Target, a DUF1488 domain-containing protein from Burkholderiaceae: MPLPSIYLTAPMASTDSEIWFSAFGFGWGYAAYALTPDTLREHLGAADTSHRQLLLAFELNRQRILRAVALCPLPLDGERVTLLPSDL

Starting binder, a nanobody (VHH): QGQLVESGGGLVQPGGSLRLSCADAGDTFSLSVFAWYRQAPGKERELVARITTGGSTKYADFVKGRFTISRDNAKSTLYLQMNSLKPEDTAMYYCARVQDHPDGYGLYVRWGQGTRVTVSA

This is the structural model for those sequences.
């Protein structure tokens, strides 16, 4: 039987040029995440580290990112988790 | 889409090994992320291991190197090799597959019916 749908929030760029977002779903939970500019550039196709290019790379890979986080353990204390290339 | 069918469970002595299999009838196996979960009586379902489309793995802390998740995309089959089994590993074991939501933005997880593993003390 399927679980309820899981979604990502809209991403935002931090002052350190990380892309911050969360995953959530009723019956699943909530978890906060970050992707570094290096991960977005080197593994997700960002052309440079401008916020525009980082946000674009996130959106072009949104389903891949969501699939990677959907089956990870939820963080014990709710802290933001930086996704590593190995998580993708 | 696709029905997930687990097999390979059974009764085993402490210290023994089992290999669980999960067959996926769907045609998008190679594009899917899979996991194994377990549920002991009276307890919540908990993640055991997961494997991404690229083959990257993560394990729950209690696994401590005893289990290995793997996938064979050619056979559309997910595996869990379980070694050094302990009585506390007794549970129903479920494979899980992420599935894209038709809206294009979400996804949901589809579960099999499970296979029972019993490790007798």
């Amino acid at each position: 039987m399927p679980l309820p749908s899981i979604y990502l929030t809209a991403p935002m760029a931090s002052t350190d040029s990380e892309i911050w977002f969360s995953a959530f779903g009723f019956g699943w939970g909530y978890a906060a995440y970050a992707l570094t500019p290096d991960t977005l550039r080197e593994h997700l196709g960002a052309a440079d580290t401008s916020h525009r290019q980082l946000l674009l790379a996130f959106e072009l890979n949104r389903q891949r990112i969501l699939r990677a986080v959907a089956l990870c353990p939820l963080p014990l204390d709710g802290e933001r988790v930086t996704l590593l290339p190995s998580d993708l | 889409q696709g029905q997930l069918v687990e097999s390979g469970g059974g009764l085993v002595q402490p210290g023994g090994s089992l290999r669980l299999s999960c067959a996926d009838a769907g045609d998008t196996f190679s594009l899917s992320v899979f996991a194994w979960y377990r549920q002991a009586p009276g307890k919540e379902r908990e993640l055991v291991a997961r494997i991404t489309t690229g083959g990257s793995t993560k394990y729950a802390d209690f696994v401590k190197g005893r289990f290995t998740i793997s996938r064979d995309n050619a056979k559309s089959t997910l595996y869990l090799q379980m070694n050094s089994l302990k009585p506390e590993d007794t549970a129903m074991y479920y494979c899980a597959r992420v599935q894209d939501h038709p809206d294009g933005y979400g996804l949901y997880v589809r579960w099999g019916q499970g296979t029972r593993v019993t490790v007798s003390a």

The site centers on the target's helical stretch from Q63 to L71, flanked by L3 to Y7, the loop at C72 and P73, and the C-terminal S86 to L88. Initially, the binder's CDR3 covers the helix and N-terminal segment, CDR1 and the framework meet the region from R67 to P73, and CDR2 reaches the C-terminus. Numbering is sequential along each chain and follows no antibody scheme.

All structures are computer models, and the effects on binding are predicted from them, not measured. Each variant is compared with the baseline, the best design up to that point.

## G106R

G106R, in CDR3, is predicted to destabilize the complex. The glycine backbone hydrogen-bonds to target Q63, whereas the arginine variant cannot be placed reliably. The loop may lack room for a side chain here.

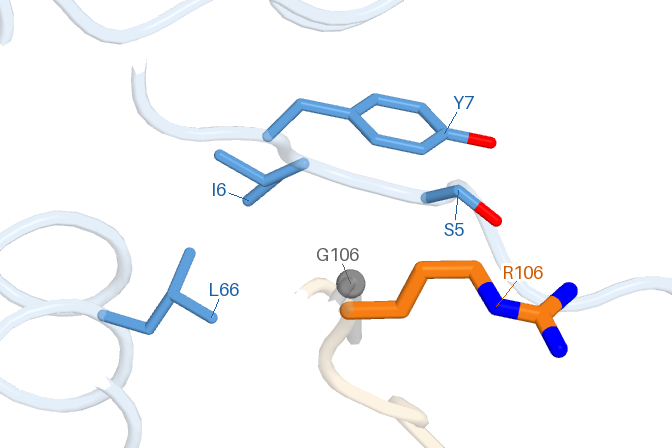
G106R near target S5, I6, Y7 and L66, with the old residue in gray, the new in orange and the target's in blue. Each close-up shows one of several predicted models, with close polar atoms joined by dashes; the description keeps to bonds found in a majority of the models.

## V33P

In CDR1, V33P is computed to be favorable and enters the baseline. Valine rests against target R67, while proline touches both R67 and L71, suggesting that its compact ring fits the helix surface better. Binder V109 also gains target A70, although binder R50 loses L71.

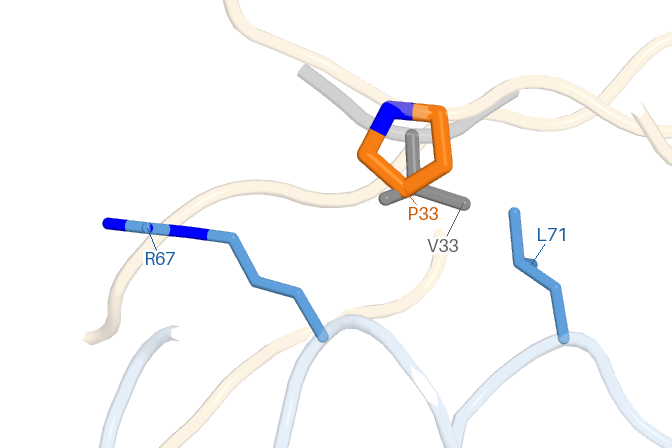
V33P beside target R67 and L71.

## K58I/Y108T

Together, K58I in CDR2 and Y108T in CDR3 are predicted to stabilize the complex greatly, and both are carried forward. Position 58 trades a salt bridge with target D87 for packing against S86 and D87. At 108, tyrosine spans target L3, P4 and S5, while the smaller threonine meets only L3. Binder L107 adds packing with target I6, amid other gains and losses. This variant alone cannot apportion the credit.

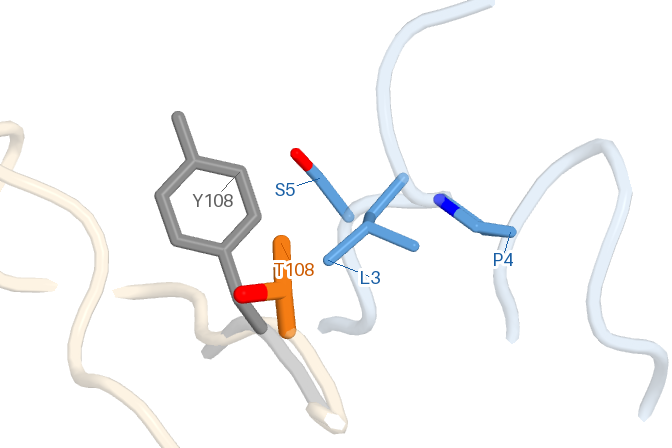
Y108T beside target L3, P4 and S5.

## P33D

P33D is computed to be strongly unfavorable, so proline stays. Aspartate forms a salt bridge with target R67 but gives up L71, and binder R50 loses its salt bridge with target D87. Nonpolar fit against the helix seems to matter more here than pairing charges.

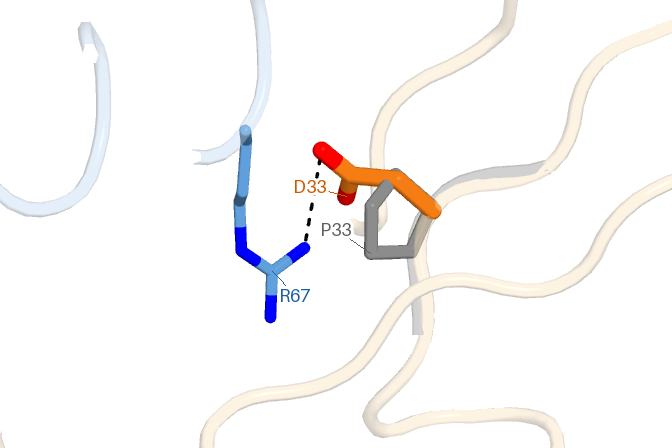
P33D beside target R67, with the old binder laid onto the new pose.

## R97K

The CDR3 substitution R97K is predicted to destabilize the complex markedly. Arginine only grazes target L71 and lysine makes no consistent contact, so direct interactions explain little. Binder P33, T108 and V109 all lose some packing, which hints that arginine supports the shape of the binding loops.

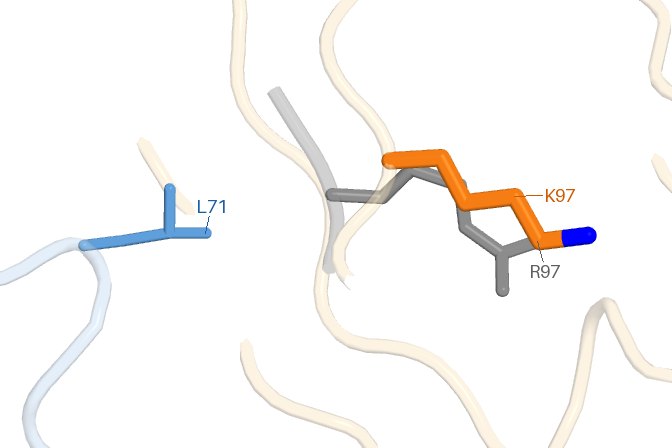
R97K near target L71.

## Y105Q/T108M

Combining Y105Q and T108M in CDR3 is computed to be highly unfavorable. Glutamine keeps tyrosine's contact with target Y7, but methionine leaves target L3 and merely brushes P4 and S5. Binder V109 gains a backbone hydrogen bond with target P4, while binder Y37 and V98 lose contacts on the helix. Either substitution could be responsible.

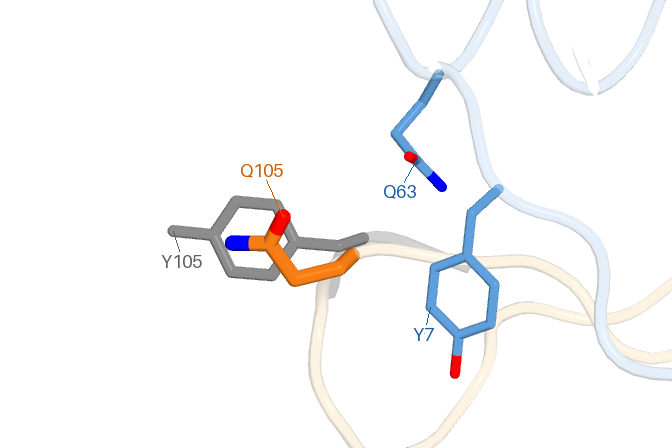
Y105Q near target Y7 and Q63.

## D103S

D103S, also in CDR3, is predicted to destabilize the complex substantially. Aspartate lies against target Y7 and hydrogen-bonds to it, whereas serine has no lasting contact. Its shorter side chain probably cannot reach the tyrosine.

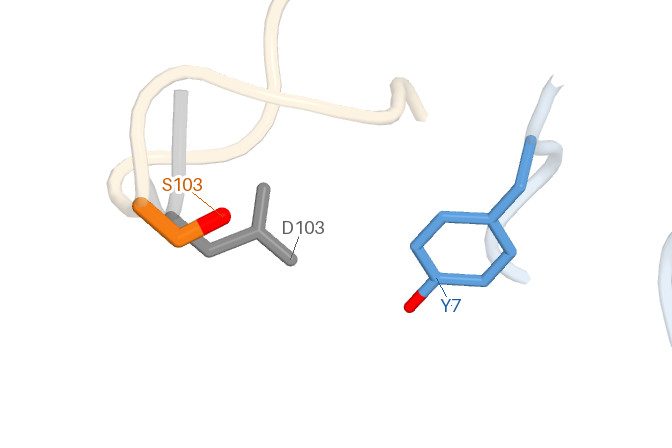
D103S near target Y7.

## T108Y

Restoring tyrosine with T108Y is computed to be strongly unfavorable. The ring adds target P4 and S5 to threonine's contact with L3, so broader contact is no guarantee of a better design. Its bulk may hinder the seating of CDR3. Because binder I58 remains, this reversal isolates a benefit of threonine at 108.

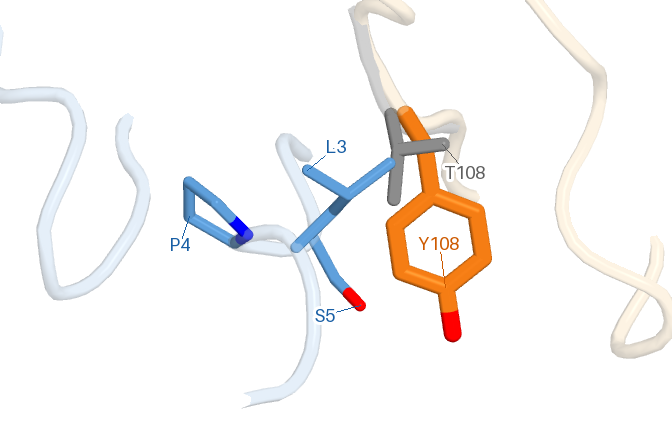
T108Y beside target L3, P4 and S5.

## L31I

L31I, in CDR1, is predicted to stabilize the complex and joins the baseline. Leucine scarcely reaches target R67 and isoleucine has no persistent contact, so the effect is presumably indirect. CDR2 engages the C-terminus more fully: binder R50 and G54 gain hydrogen bonds to the backbones of target D87 and L88, respectively, and binder T52 meets D87. Packing of binder R50 against target L71, and of binder Y105 against target Y7, is lost.

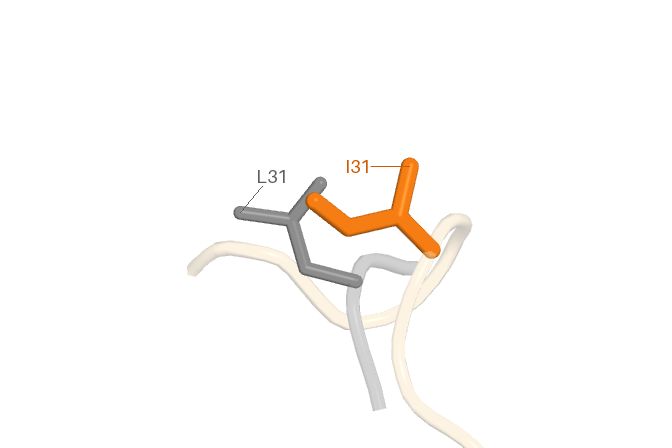
L31I, with no target residue close enough to be drawn.

## P33H

Placing histidine in CDR1 through P33H is computed to be unfavorable. It keeps target R67 but loses L71, and binder L47 separates from target P73. Both losses also occur with aspartate, supporting the idea that proline helps seat this face of the binder.

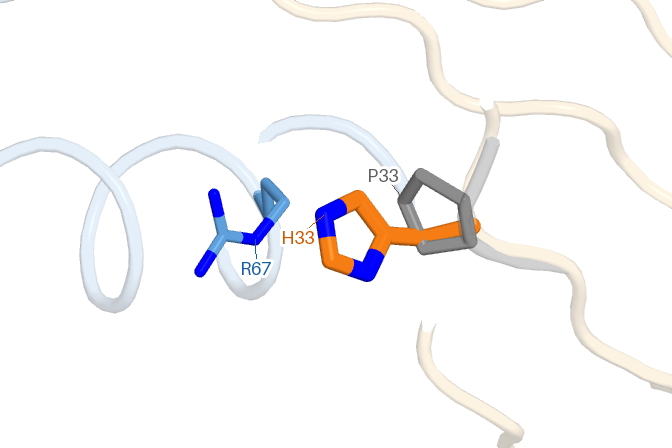
P33H beside target R67, with the old binder laid onto the new pose.

## G104S/L107Q

The CDR3 pair G104S/L107Q is predicted to destabilize the complex severely, and no dependable binding arrangement emerges. In the baseline, G104 only skims target Q63, while L107 nestles among target I6, L66, R67 and A70 and shares a backbone hydrogen bond with I6. A polar amide would plausibly suit this largely hydrophobic pocket poorly, though losing glycine's flexibility may also contribute.

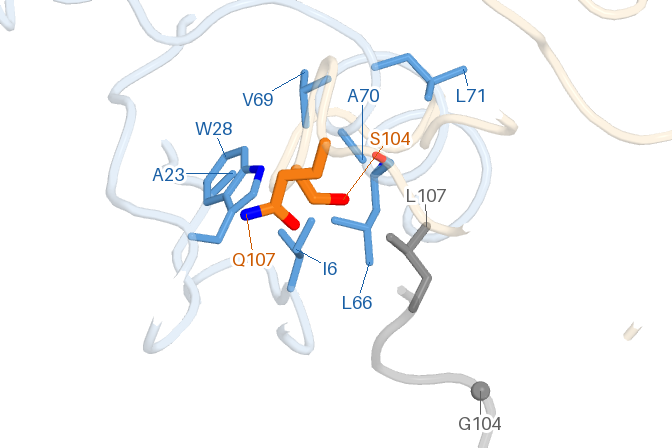
G104S/L107Q laid onto the earlier design's pose, with target residues including I6, L66, A70 and L71.

## D100L

D100L, in CDR3, is computed to be unfavorable. Aspartate makes a salt bridge with target R67 and a hydrogen bond with Q63. Leucine can form neither and simply leans on Q63, apparently too little to compensate.

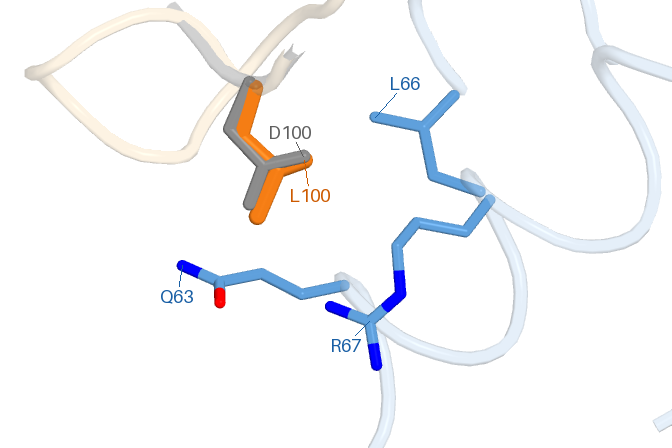
D100L near target Q63, L66 and R67.

## G106E

With G106E, the complex is predicted to be greatly destabilized. Glycine lightly touches target I6, Y7, Q63 and L66, and the glutamate variant has no trustworthy placement. Since arginine also fares worse here, crowding or backbone geometry is a likelier cause than the sign of the charge.

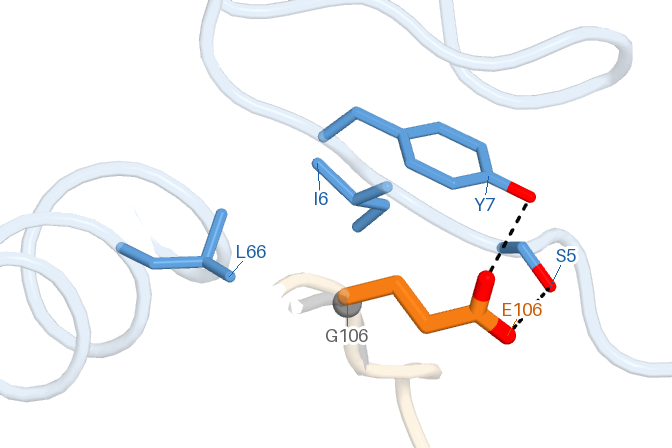
G106E near target S5, I6, Y7 and L66.

## S56Y

In CDR2, S56Y is computed to be roughly neutral, and the baseline keeps serine. Both side chains contact target S86, and the ring finds no new partner. Binder R50 loses its hydrogen bond to the backbone of target D87 without an evident net cost.

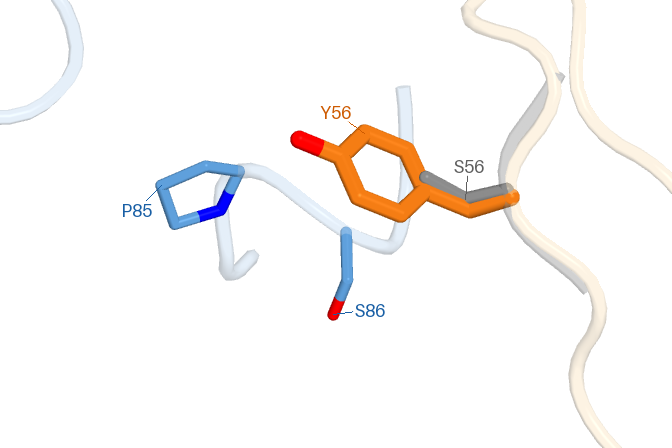
S56Y beside target P85 and S86.

## R50K/G106F

R50K/G106F, spanning CDR2 and CDR3, is predicted to destabilize the complex strongly. Baseline R50 touches target C72 and holds D87 through a salt bridge and a hydrogen bond to its backbone. The variant's model is too uncertain to show what lysine retains. Given the other substitutions at binder G106, phenylalanine could explain the result alone, leaving the effect of R50K unresolved.

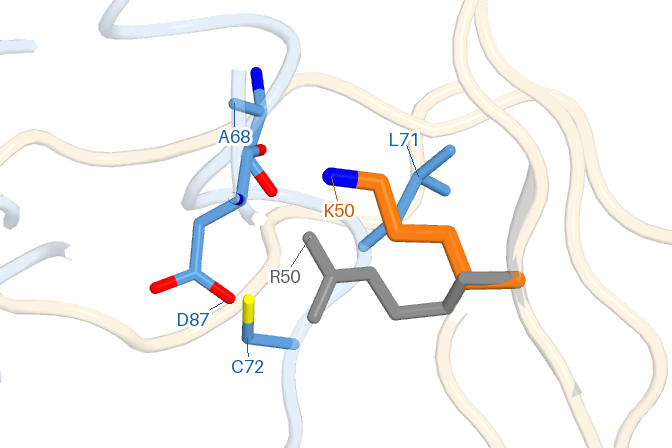
R50K laid onto the earlier design's pose, near target A68, L71, C72 and D87.

## G106A/V109P

Pairing G106A with V109P in CDR3 is computed to be very unfavorable and yields no convincing bound structure. Baseline V109 covers target A70 and L71. Proline removes a backbone NH and restricts the loop, while even alanine might crowd position 106. The two effects cannot be separated.

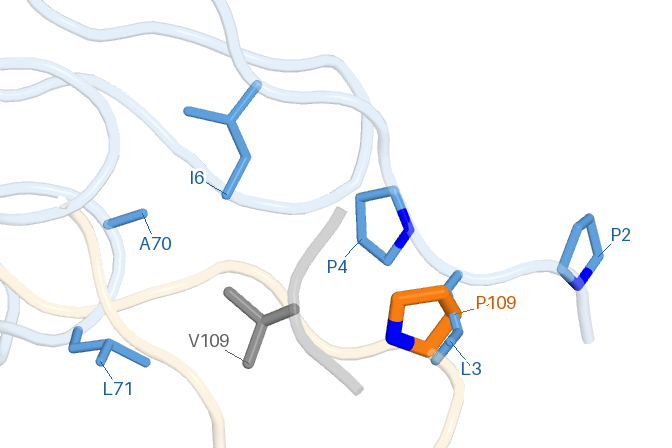
V109P laid onto the earlier design's pose, with target residues including L3, P4, A70 and L71.

## G104Q/V109G

G104Q/V109G is predicted to destabilize the complex by a wide margin, leaving the binder's placement uncertain. Glycine at 109 removes the side chain that meets target A70 and L71, and glutamine at 104 may strain CDR3 near target Q63. Neither substitution is tested alone.

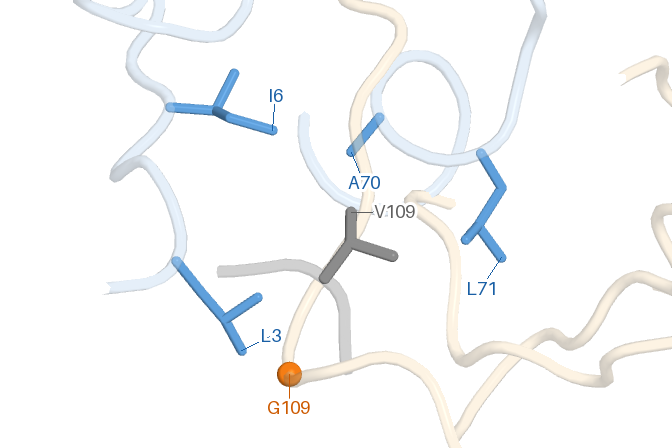
V109G laid onto the earlier design's pose, near target L3, I6, A70 and L71.

## Final design and target preferences

The best design carries L31I/V33P/K58I/Y108T: QGQLVESGGGLVQPGGSLRLSCADAGDTFSISPFAWYRQAPGKERELVARITTGGSTIYADFVKGRFTISRDNAKSTLYLQMNSLKPEDTAMYYCARVQDHPDGYGLTVRWGQGTRVTVSA

Relative to the start, these substitutions are predicted to stabilize the complex greatly, and the interface is modelled with confidence.

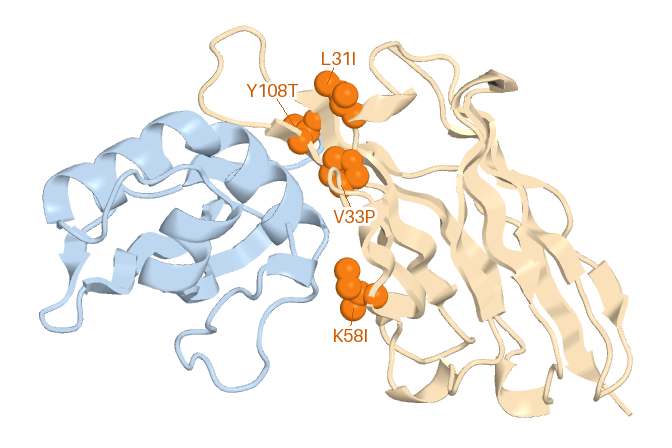
The whole final complex, with the target in pale blue, the binder in pale orange and side chains that differ from the start as orange spheres.

The predictions favor a binder that covers the target helix with nonpolar side chains: P33 and V98 against target R67 and L71, L107 between target I6 and the helix, and V109 over target A70 and L71. Of these, only position 33 is tested alone. Polar contacts surround this core, with binder D100 pairing with target R67 and binder R50 with target D87. Aspartate is also preferred to serine at binder position 103, although its contact with target Y7 is not among the final model's main interactions.

Elsewhere on the binder, the predictions favor the small T108 beside target L3, glycine at 106, and I31 and R97, which seem to act indirectly. Position 56 tolerates serine or tyrosine, and the separate value of I58 is unknown. They argue against aspartate or histidine at 33, leucine at 100, large side chains at 106 and tyrosine at 108, and more tentatively against replacing G104, L107 or V109.